# Substitutions in a nanobody against a GNAT acetyltransferase

The target was a GNAT family acetyltransferase from Amedibacillus dolichus.

Target sequence: MKTNQSQKWGFSMKELTLEEFDAMFQIMQESFPITEMRTYKEQKRLFEREDYHVYGFYEQNQLIGFLAIYEEKNFTFIEHFALTSAVRGKGYGSRILQQFISTLKKPSIFEVEYPTTEIARRRIRLYQRLGAKLFDEIDYAMPPLHQEHEPLPLYLMTFNKQLQEVDVVDMIPDIYKYVYRVEFTWKGNK

Starting nanobody, numbered sequentially along the chain: QVQLVETGGGLVQPGGSLRLSCTASGFPIIYAYMNWVRQAPGKGLEWLSSIRGILKIITYADSVKGRFTISRDNAKNTLYLQMNSLQPDDTAVYFCARSRASSIGGDFHYWGQGTQVTVSS

Folding the sequences together gives this model.
């Protein structure tokens, strides 16, 4: 009698629905500063968008993390990636990202914090080991998620090595318009 | 191919004014950190001013604050430095430069060839 033991180890991935939202949001609250997340109601409303997809990662029927994206015409925008504290430092992050990267059909694009802290530097190095390219000469800012907050300066990265600076720059208006659904213009020369 | 070309230097009397231009090609300046830097004869580089792209955040070195004004015309892809109340110690080669977002006043990756400004009687 033979068994296939290799398929029982590791995690499984499925797209989340509203039934799993509270579990996902709890991980989000533990993982991100207020400036990089929305209120409960605003975040829940994103599940009404046809371009918004959240993938949950499970070990032993426990949600251990999630990855949230926007699937747009010409790119996949990766907004959030987080694991529970119970599985951090065990190599899950790299394996999950590697599996997700293998499913991409469009150029990916995502935001990272400036490498001014050791944690931010380690994240950039992790993404680079997975084949990511950093665009640290593009002056990008995330639109504020809350009206009382300022835009947040961030770098852009991609897992598509073939993207050049001009390709990423050309995506920025579409990120503002389709992901964040804002008009973000340079007319504020003042 | 990224290029930066400065123009508008020249000879001016003390107390006079000049406006420098820097035309960029190969990238839109609205998404870049743009800077003015100068080098006086026999001296090191001195950062003068920055303008950040989308956010349009402007900063100045104390040595030029109130006398120099950085601006840009995104449609012409051109950076400007208006220099007023010029003095002999403002004599230098003036460069525009593009920096990384985390390196205000420091890590400049692309440079123009520079334009000479001479302030003398």
């Amino acid at each position: 009698m033979k068994t296939n033991q290799s398929q029982k180890w590791g995690f499984s991935m499925k797209e989340l629905t509203l039934e799993e939202f509270d579990a996902m949001f709890q991980i989000m609250q533990e993982s991100f500063p207020i400036t990089e997340m929305r209120t409960y109601k605003e975040q829940k409303r994103l599940f009404e968008r046809e371009d918004y997809h959240v993938y949950g990662f499970y070990e032993q029927n426990q949600l251990i993390g999630f990855l949230a994206i926007y699937e747009e015409k010409n790119f996949t925008f990766i907004e959030h990636f987080a694991l529970t504290s119970a599985v951090r430092g065990k190599g899950y992050g790299s394996r999950i990202l590697q599996q997700f990267i293998s499913t991409l059909k469009k150029p990916s694009i995502f935001e990272v914090e400036y490498p001014t802290t050791e944690i931010a530097r380690r994240r950039i190095r992790l993404y680079q080991r997975l084949g990511a390219k950093l665009f640290d000469e593009i002056d990008y800012a995330m639109p504020p998620l809350h009206q009382e907050h300022e835009p947040l300066p961030l770098y852009l990265m991609t897992f598509n090595k073939q993207l050049q600076e001009v390709d990423v720059v050309d995506m920025i208006p579409d990120i503002y318009k389709y992901v964040y659904r804002v008009e973000f213009t340079w007319k504020g020369n003042k | 191919q990224v290029q930066l070309v400065e123009t508008g230097g020249g000879l001016v009397q003390p107390g006079g004014s000049l406006r420098l231009s820097c035309t960029a090609s190969g990238f839109p300046i609205i998404y870049a950190y743009m800077n003015w830097v100068r080098q006086a004869p026999g001296k090191g580089l001195e950062w003068l001013s920055s303008i950040r792209g989308i956010l349009k955040i402007i900063t100045y070195a104390d040595s030029v604050k109130g006398r120099f004004t950085i601006s840009r015309d995104n449609a012409k892809n051109t950076l400007y430095l208006q220099m007023n109340s010029l003095q002999p110690d403002d004599t230098a080669v003036y460069f525009c430069a593009r920096s990384r977002a985390s390196s205000i006043g420091g890590d400049f990756h692309y440079w123009g060839q520079g334009t000479q400004v001479t302030v003398s009687s």

Every structure here was computed, and every reported effect reflects a predicted interface rather than a measurement.

1. The first variant carried R98W in CDR3. The starting nanobody, which served as the template, had no reliable position on the target, so none of its residues had contacts that could be assigned. Computationally, the variant bound less favorably than the template. It also lacked a reliable position, leaving no structural explanation for the loss.

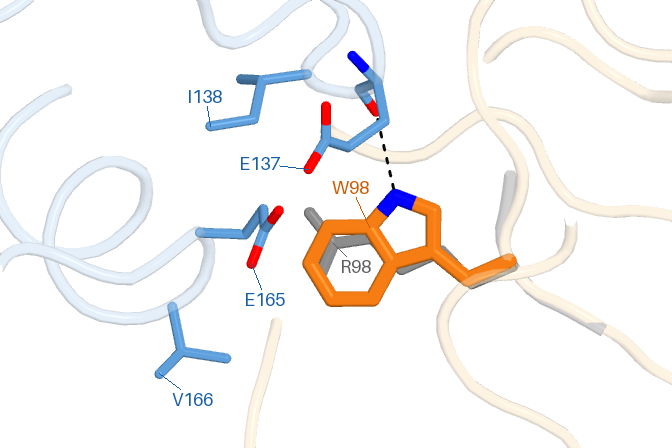
R98W near target E137, I138 and E165, with the template laid onto the variant's pose, the old side chain gray, the new one orange and target residues blue. These views use one predicted model apiece and draw its polar contacts as dashes; the text goes by what most predictions agree on, which may be fewer bonds.

2. I54L exchanged a CDR2 isoleucine, whose partners were unknown, for its isomer. It yielded a predicted binder about equivalent to the template and was not kept. The leucine lay against target Y176 and W186, and the similar size and hydrophobicity of the two side chains may explain why so little changed.

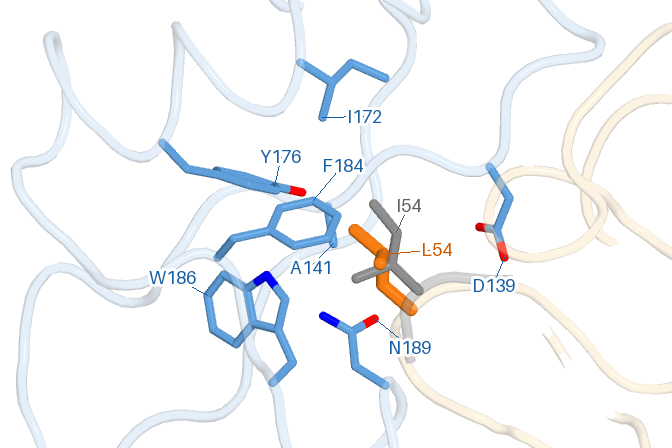
I54L with target residues including I172, Y176, F184 and W186.

3. K56G+R100T removed a positive charge from each of CDR2 and CDR3, neither with a defined partner. The predicted verdict was reduced binding. The variant could not be placed with confidence, and this comparison alone could not say which substitution was responsible.

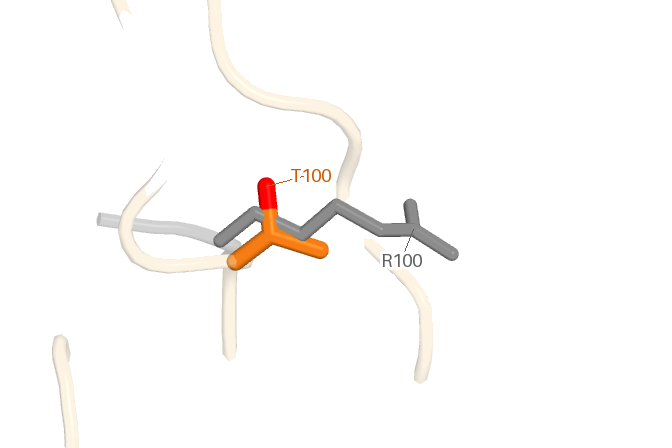
R100T, with the template laid onto the variant's pose and no target residue close enough to draw.

4. I30T+R98W combined a small polar residue in CDR1 with the tryptophan in CDR3, again at positions without assigned contacts. In the model, the pair appeared to impair binding. No settled pose emerged. R98W had been unfavorable alone and might account for the result, while the effect of I30T remained unknown.

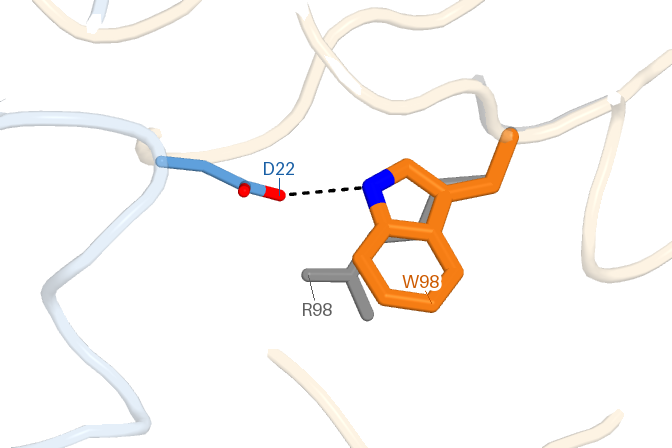
R98W near target D22, with the template laid onto the variant's pose.

5. R100N+A101G shortened adjacent CDR3 side chains whose contacts were undefined. The nanobody carrying them was computed to bind less well than the template. Its placement stayed uncertain, so the lost charge and a more flexible loop were only possible causes.

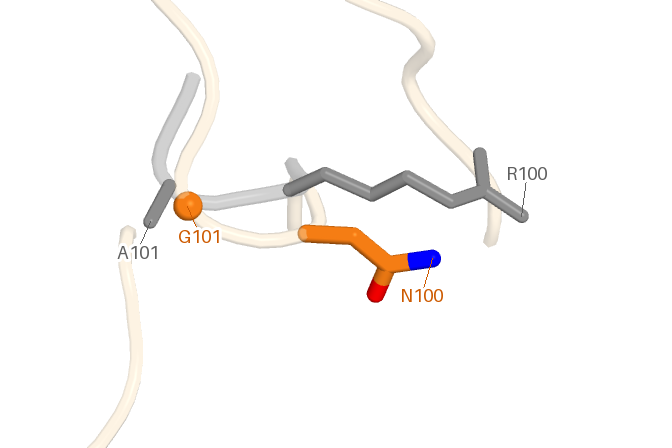
R100N+A101G, with the template laid onto the variant's pose and no target residue within drawing range.

6. R52P put a proline in CDR2 in place of an arginine with no established partner. This gave a looser predicted binder, again without a dependable pose. Proline restricts the backbone and lacks an amide hydrogen, so it may have distorted the loop.

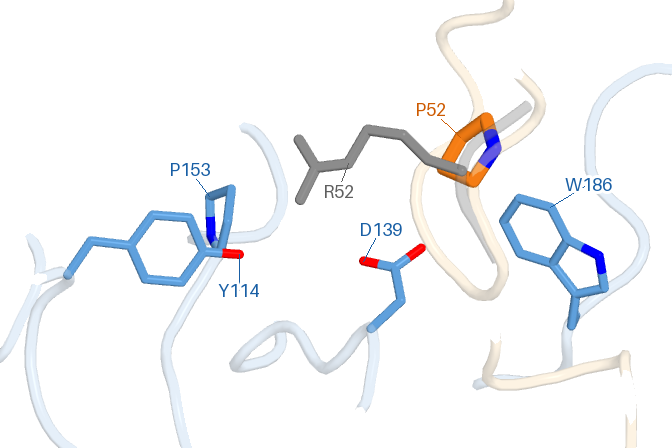
R52P with target Y114, D139, P153 and W186.

7. F27R+I30M replaced two hydrophobic CDR1 residues, neither with known target contacts. The computed verdict was weaker binding. There was no trustworthy interface to inspect. A phenylalanine at this position often supports the fold of CDR1, which arginine might have disturbed, but the two substitutions were not separated.

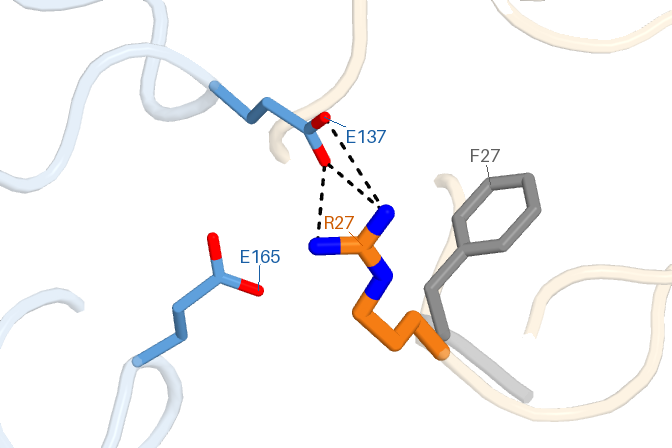
F27R near target E137 and E165, with the template laid onto the variant's pose.

8. I54N replaced the CDR2 isoleucine, still without assigned contacts, with a polar residue of similar size. It appeared to impair predicted binding. The variant had no reliable pose, but since leucine had been tolerated, the position seemed to prefer a hydrophobic side chain.

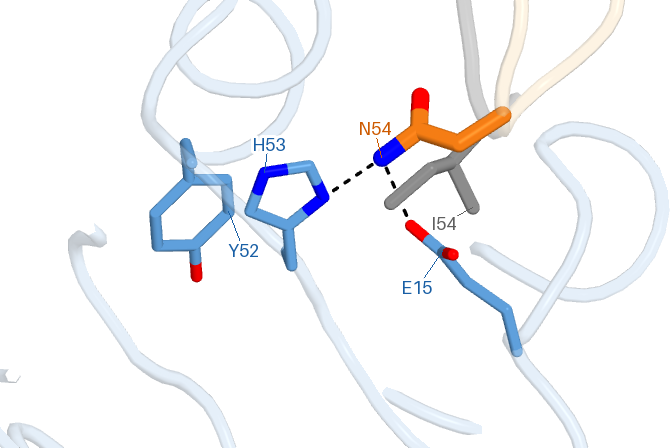
I54N near target E15, Y52 and H53, with the template laid onto the variant's pose.

9. K56G alone removed the side chain of the CDR2 lysine, which had no defined partner. Computationally, this variant bound more favorably, and it became the template. The nanobody now had a well-defined position, although G56 itself made no persistent contact with the target. Glycine may have allowed a better turn in CDR2, or removed a charge poorly suited to the neighborhood of target K190. The result also implicated R100T in the loss seen in variant 3.

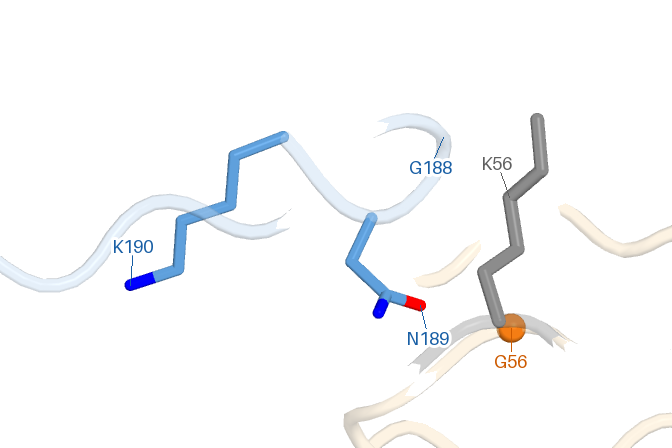
K56G with target G188, N189 and K190.

10. R100L replaced a CDR3 arginine that, in the new template, rested against target D136 and formed a salt bridge with it. The substitution yielded a far looser predicted binder, and the defined pose was lost. Leucine cannot pair with a carboxylate, so this ion pair probably helped anchor CDR3. That reading also fitted the variants containing threonine or asparagine here.

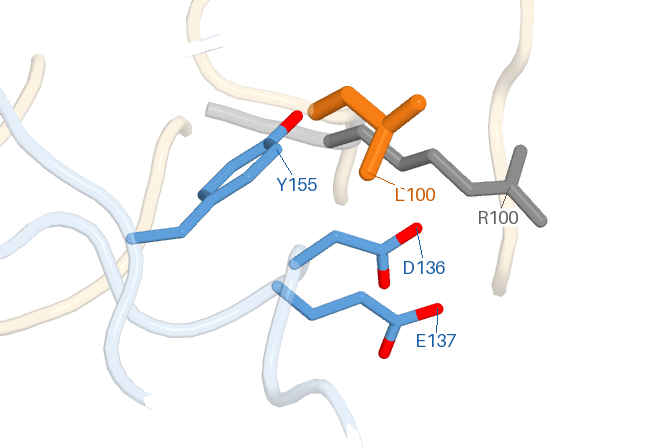
R100L near target D136, E137 and Y155, with the variant laid onto the template's pose.

11. H109R changed a CDR3 histidine that lay against target E137 and hydrogen-bonded to it. The predicted verdict was essentially unchanged binding, and the template kept its histidine. The arginine stayed against target E137 and formed a salt bridge, apparently trading one polar interaction for another of similar value.

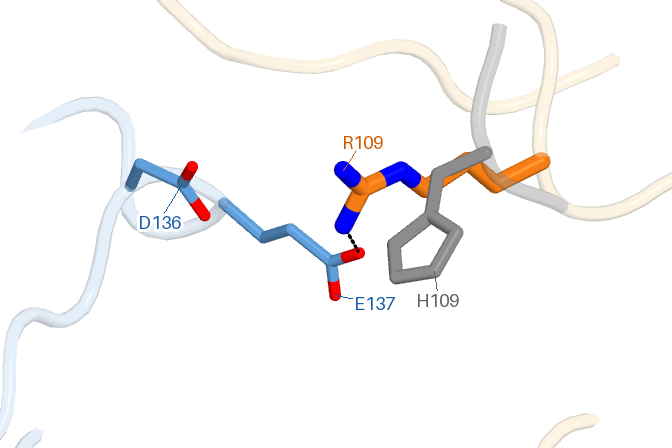
H109R with target D136 and E137.

12. Y31F+H109Y altered CDR1 and CDR3 together. Binder Y31 had packed against target V169 and I172 and shared a backbone hydrogen bond with target D139, while binder H109 had hydrogen-bonded to target E137. In the model, the pair appeared to impair binding. F31 kept the tyrosine's contacts and added target F184, whereas Y109 still touched target E137 but lost the hydrogen bond. Binder I30 and N74 reached target W186, but binder A101 lost its backbone bond to target D136 and its contact with D139, and binder S102 left target Y114. A looser seating of CDR3 may have outweighed the added packing, though neither substitution could be blamed alone.

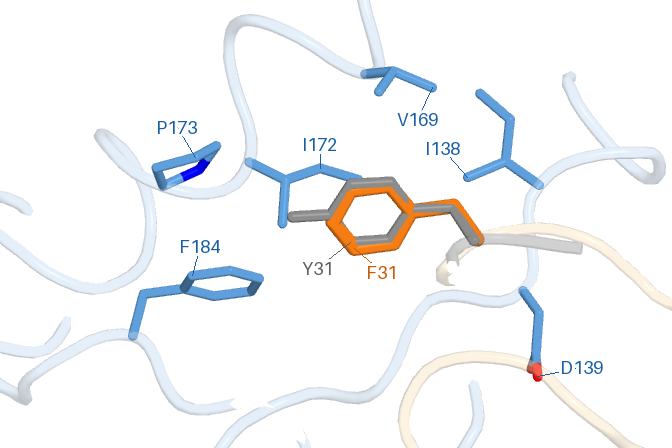
Y31F with target residues including D139, V169, I172 and F184.

13. L55E introduced an acid at a CDR2 leucine that had nestled against target A141, P151 and W186. The variant was computed to bind far less favorably than the template and could no longer be placed reliably. Those target residues form a largely nonpolar patch, where a carboxylate would probably have shed water without finding a compensating charge.

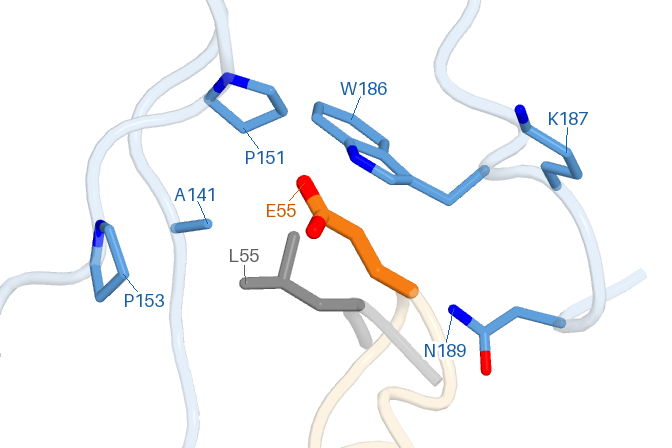
L55E near target A141, P151, P153 and W186, with the variant laid onto the template's pose.

14. P28L+R52S replaced a CDR1 proline that packed against target V169 and a CDR2 arginine that hydrogen-bonded to target Y114 and formed a salt bridge with D139. The pair yielded a tighter predicted binder, which became the template. L28 only grazed target V169 and S52 only grazed target D139, while binder I54 gained contact with target Y176. The direct contacts thus diminished and did not explain the gain. The loops may have settled better without the rigid proline or the bulky arginine, but their contributions could not be separated.

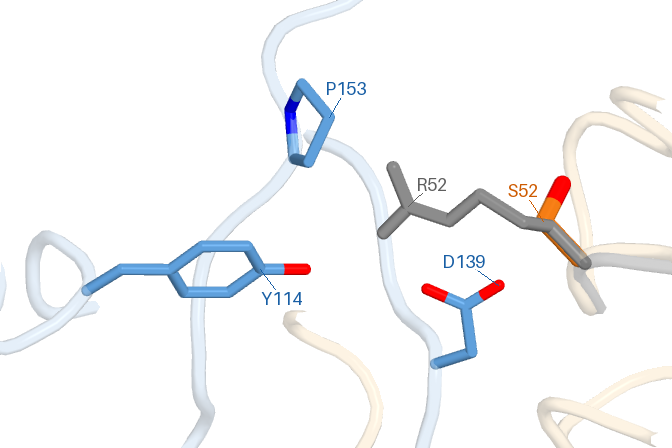
R52S with target Y114, D139 and P153.

15. R98Y replaced a CDR3 arginine that lay along target E137, hydrogen-bonded to its backbone and formed a salt bridge with target E165. The predicted verdict was greatly reduced binding, and no dependable pose remained. Tyrosine offers no positive charge to this acidic site, and its ring may have fitted poorly. The same reasoning could apply to the earlier tryptophan.

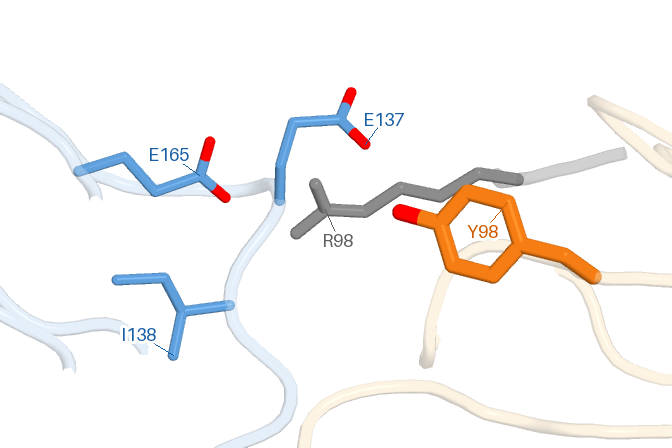
R98Y with target E137, I138 and E165.

16. Y33R changed a CDR1 tyrosine that only brushed target D139. It appeared to improve predicted binding greatly and was carried into the template. The arginine was likewise in only marginal contact with target D139, but binder L55 now met target P153 and binder S102 met target Y155. The arginine's own contacts did not explain so large an effect. Longer-range attraction to the target's acidic loop, or a small reseating of the nanobody, could have contributed.

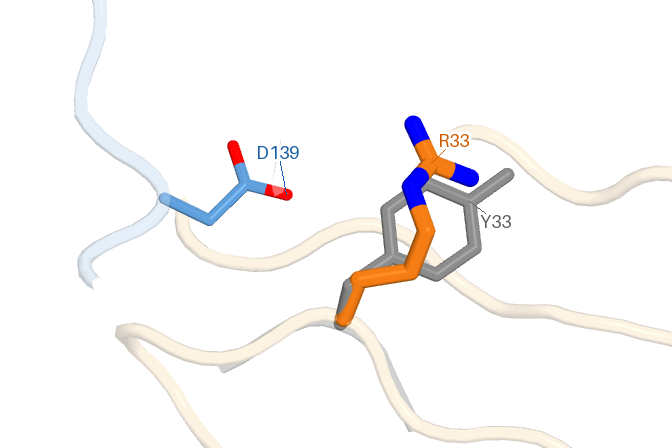
Y33R with target D139.

17. I30G+Y110H replaced a CDR1 isoleucine with no consistent target contact and a CDR3 tyrosine at the fringe of target E137. Computationally, the variant bound more favorably than the template, and both substitutions were kept. H110 remained peripheral to target E137, while the backbone of G30 hydrogen-bonded to target W186. Binder Y31 also reached that tryptophan, and binder I54 exchanged its contact with target Y176 for one with I172 and gained a backbone hydrogen bond with target K187. Glycine may have allowed a closer approach to the target's C-terminal segment, although neither substitution was tested alone.

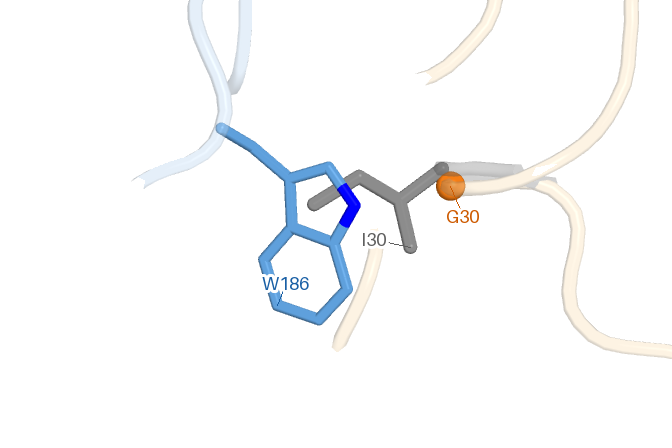
I30G with target W186.

The best design overall was variant 17, which carried P28L+I30G+Y33R+R52S+K56G+Y110H. It had a confidently modelled interface and was predicted to bind far better than the starting nanobody.

Final sequence: QVQLVETGGGLVQPGGSLRLSCTASGFLIGYARMNWVRQAPGKGLEWLSSISGILGIITYADSVKGRFTISRDNAKNTLYLQMNSLQPDDTAVYFCARSRASSIGGDFHHWGQGTQVTVSS

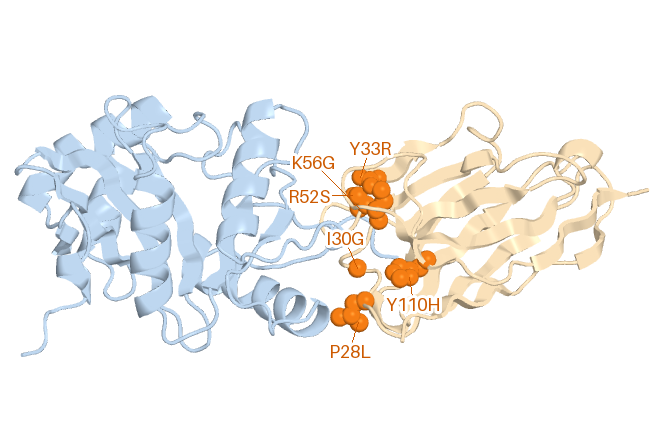
The final complex, with the target pale blue, the nanobody pale orange and the side chains that differ from the start as orange spheres.

Taken together, the predictions favored a binder that met the target's acidic residues with positive charge. Binder R98 paired with target E137 and E165, and binder R100 with target D136, and every variant replacing either arginine fared worse. Binder position 109 accepted histidine or arginine beside target E137. In the final model, binder S102 added contacts with target Y114 and Y155.

The predictions also favored hydrophobic side chains against the target's nonpolar surfaces. Binder Y31 covered target V169 and I172 on a helix, along with F184 and W186. Binder I54, where leucine had been tolerated, lay against target Y140, I172 and F184, and binder L55 against target A141 and P151. Backbone hydrogen bonds tied binder Y31, G53 and I54 to target D139, and binder A101 to target D136, while framework residues R72 to N74 ran along the target's C-terminal tail.

Around this core, the models preferred glycine at binder position 56 and arginine at 33, with the other retained substitutions supported only as pairs. They argued against aromatic residues at 98, neutral residues at 100, asparagine at 54, an acid at 55 and proline at 52.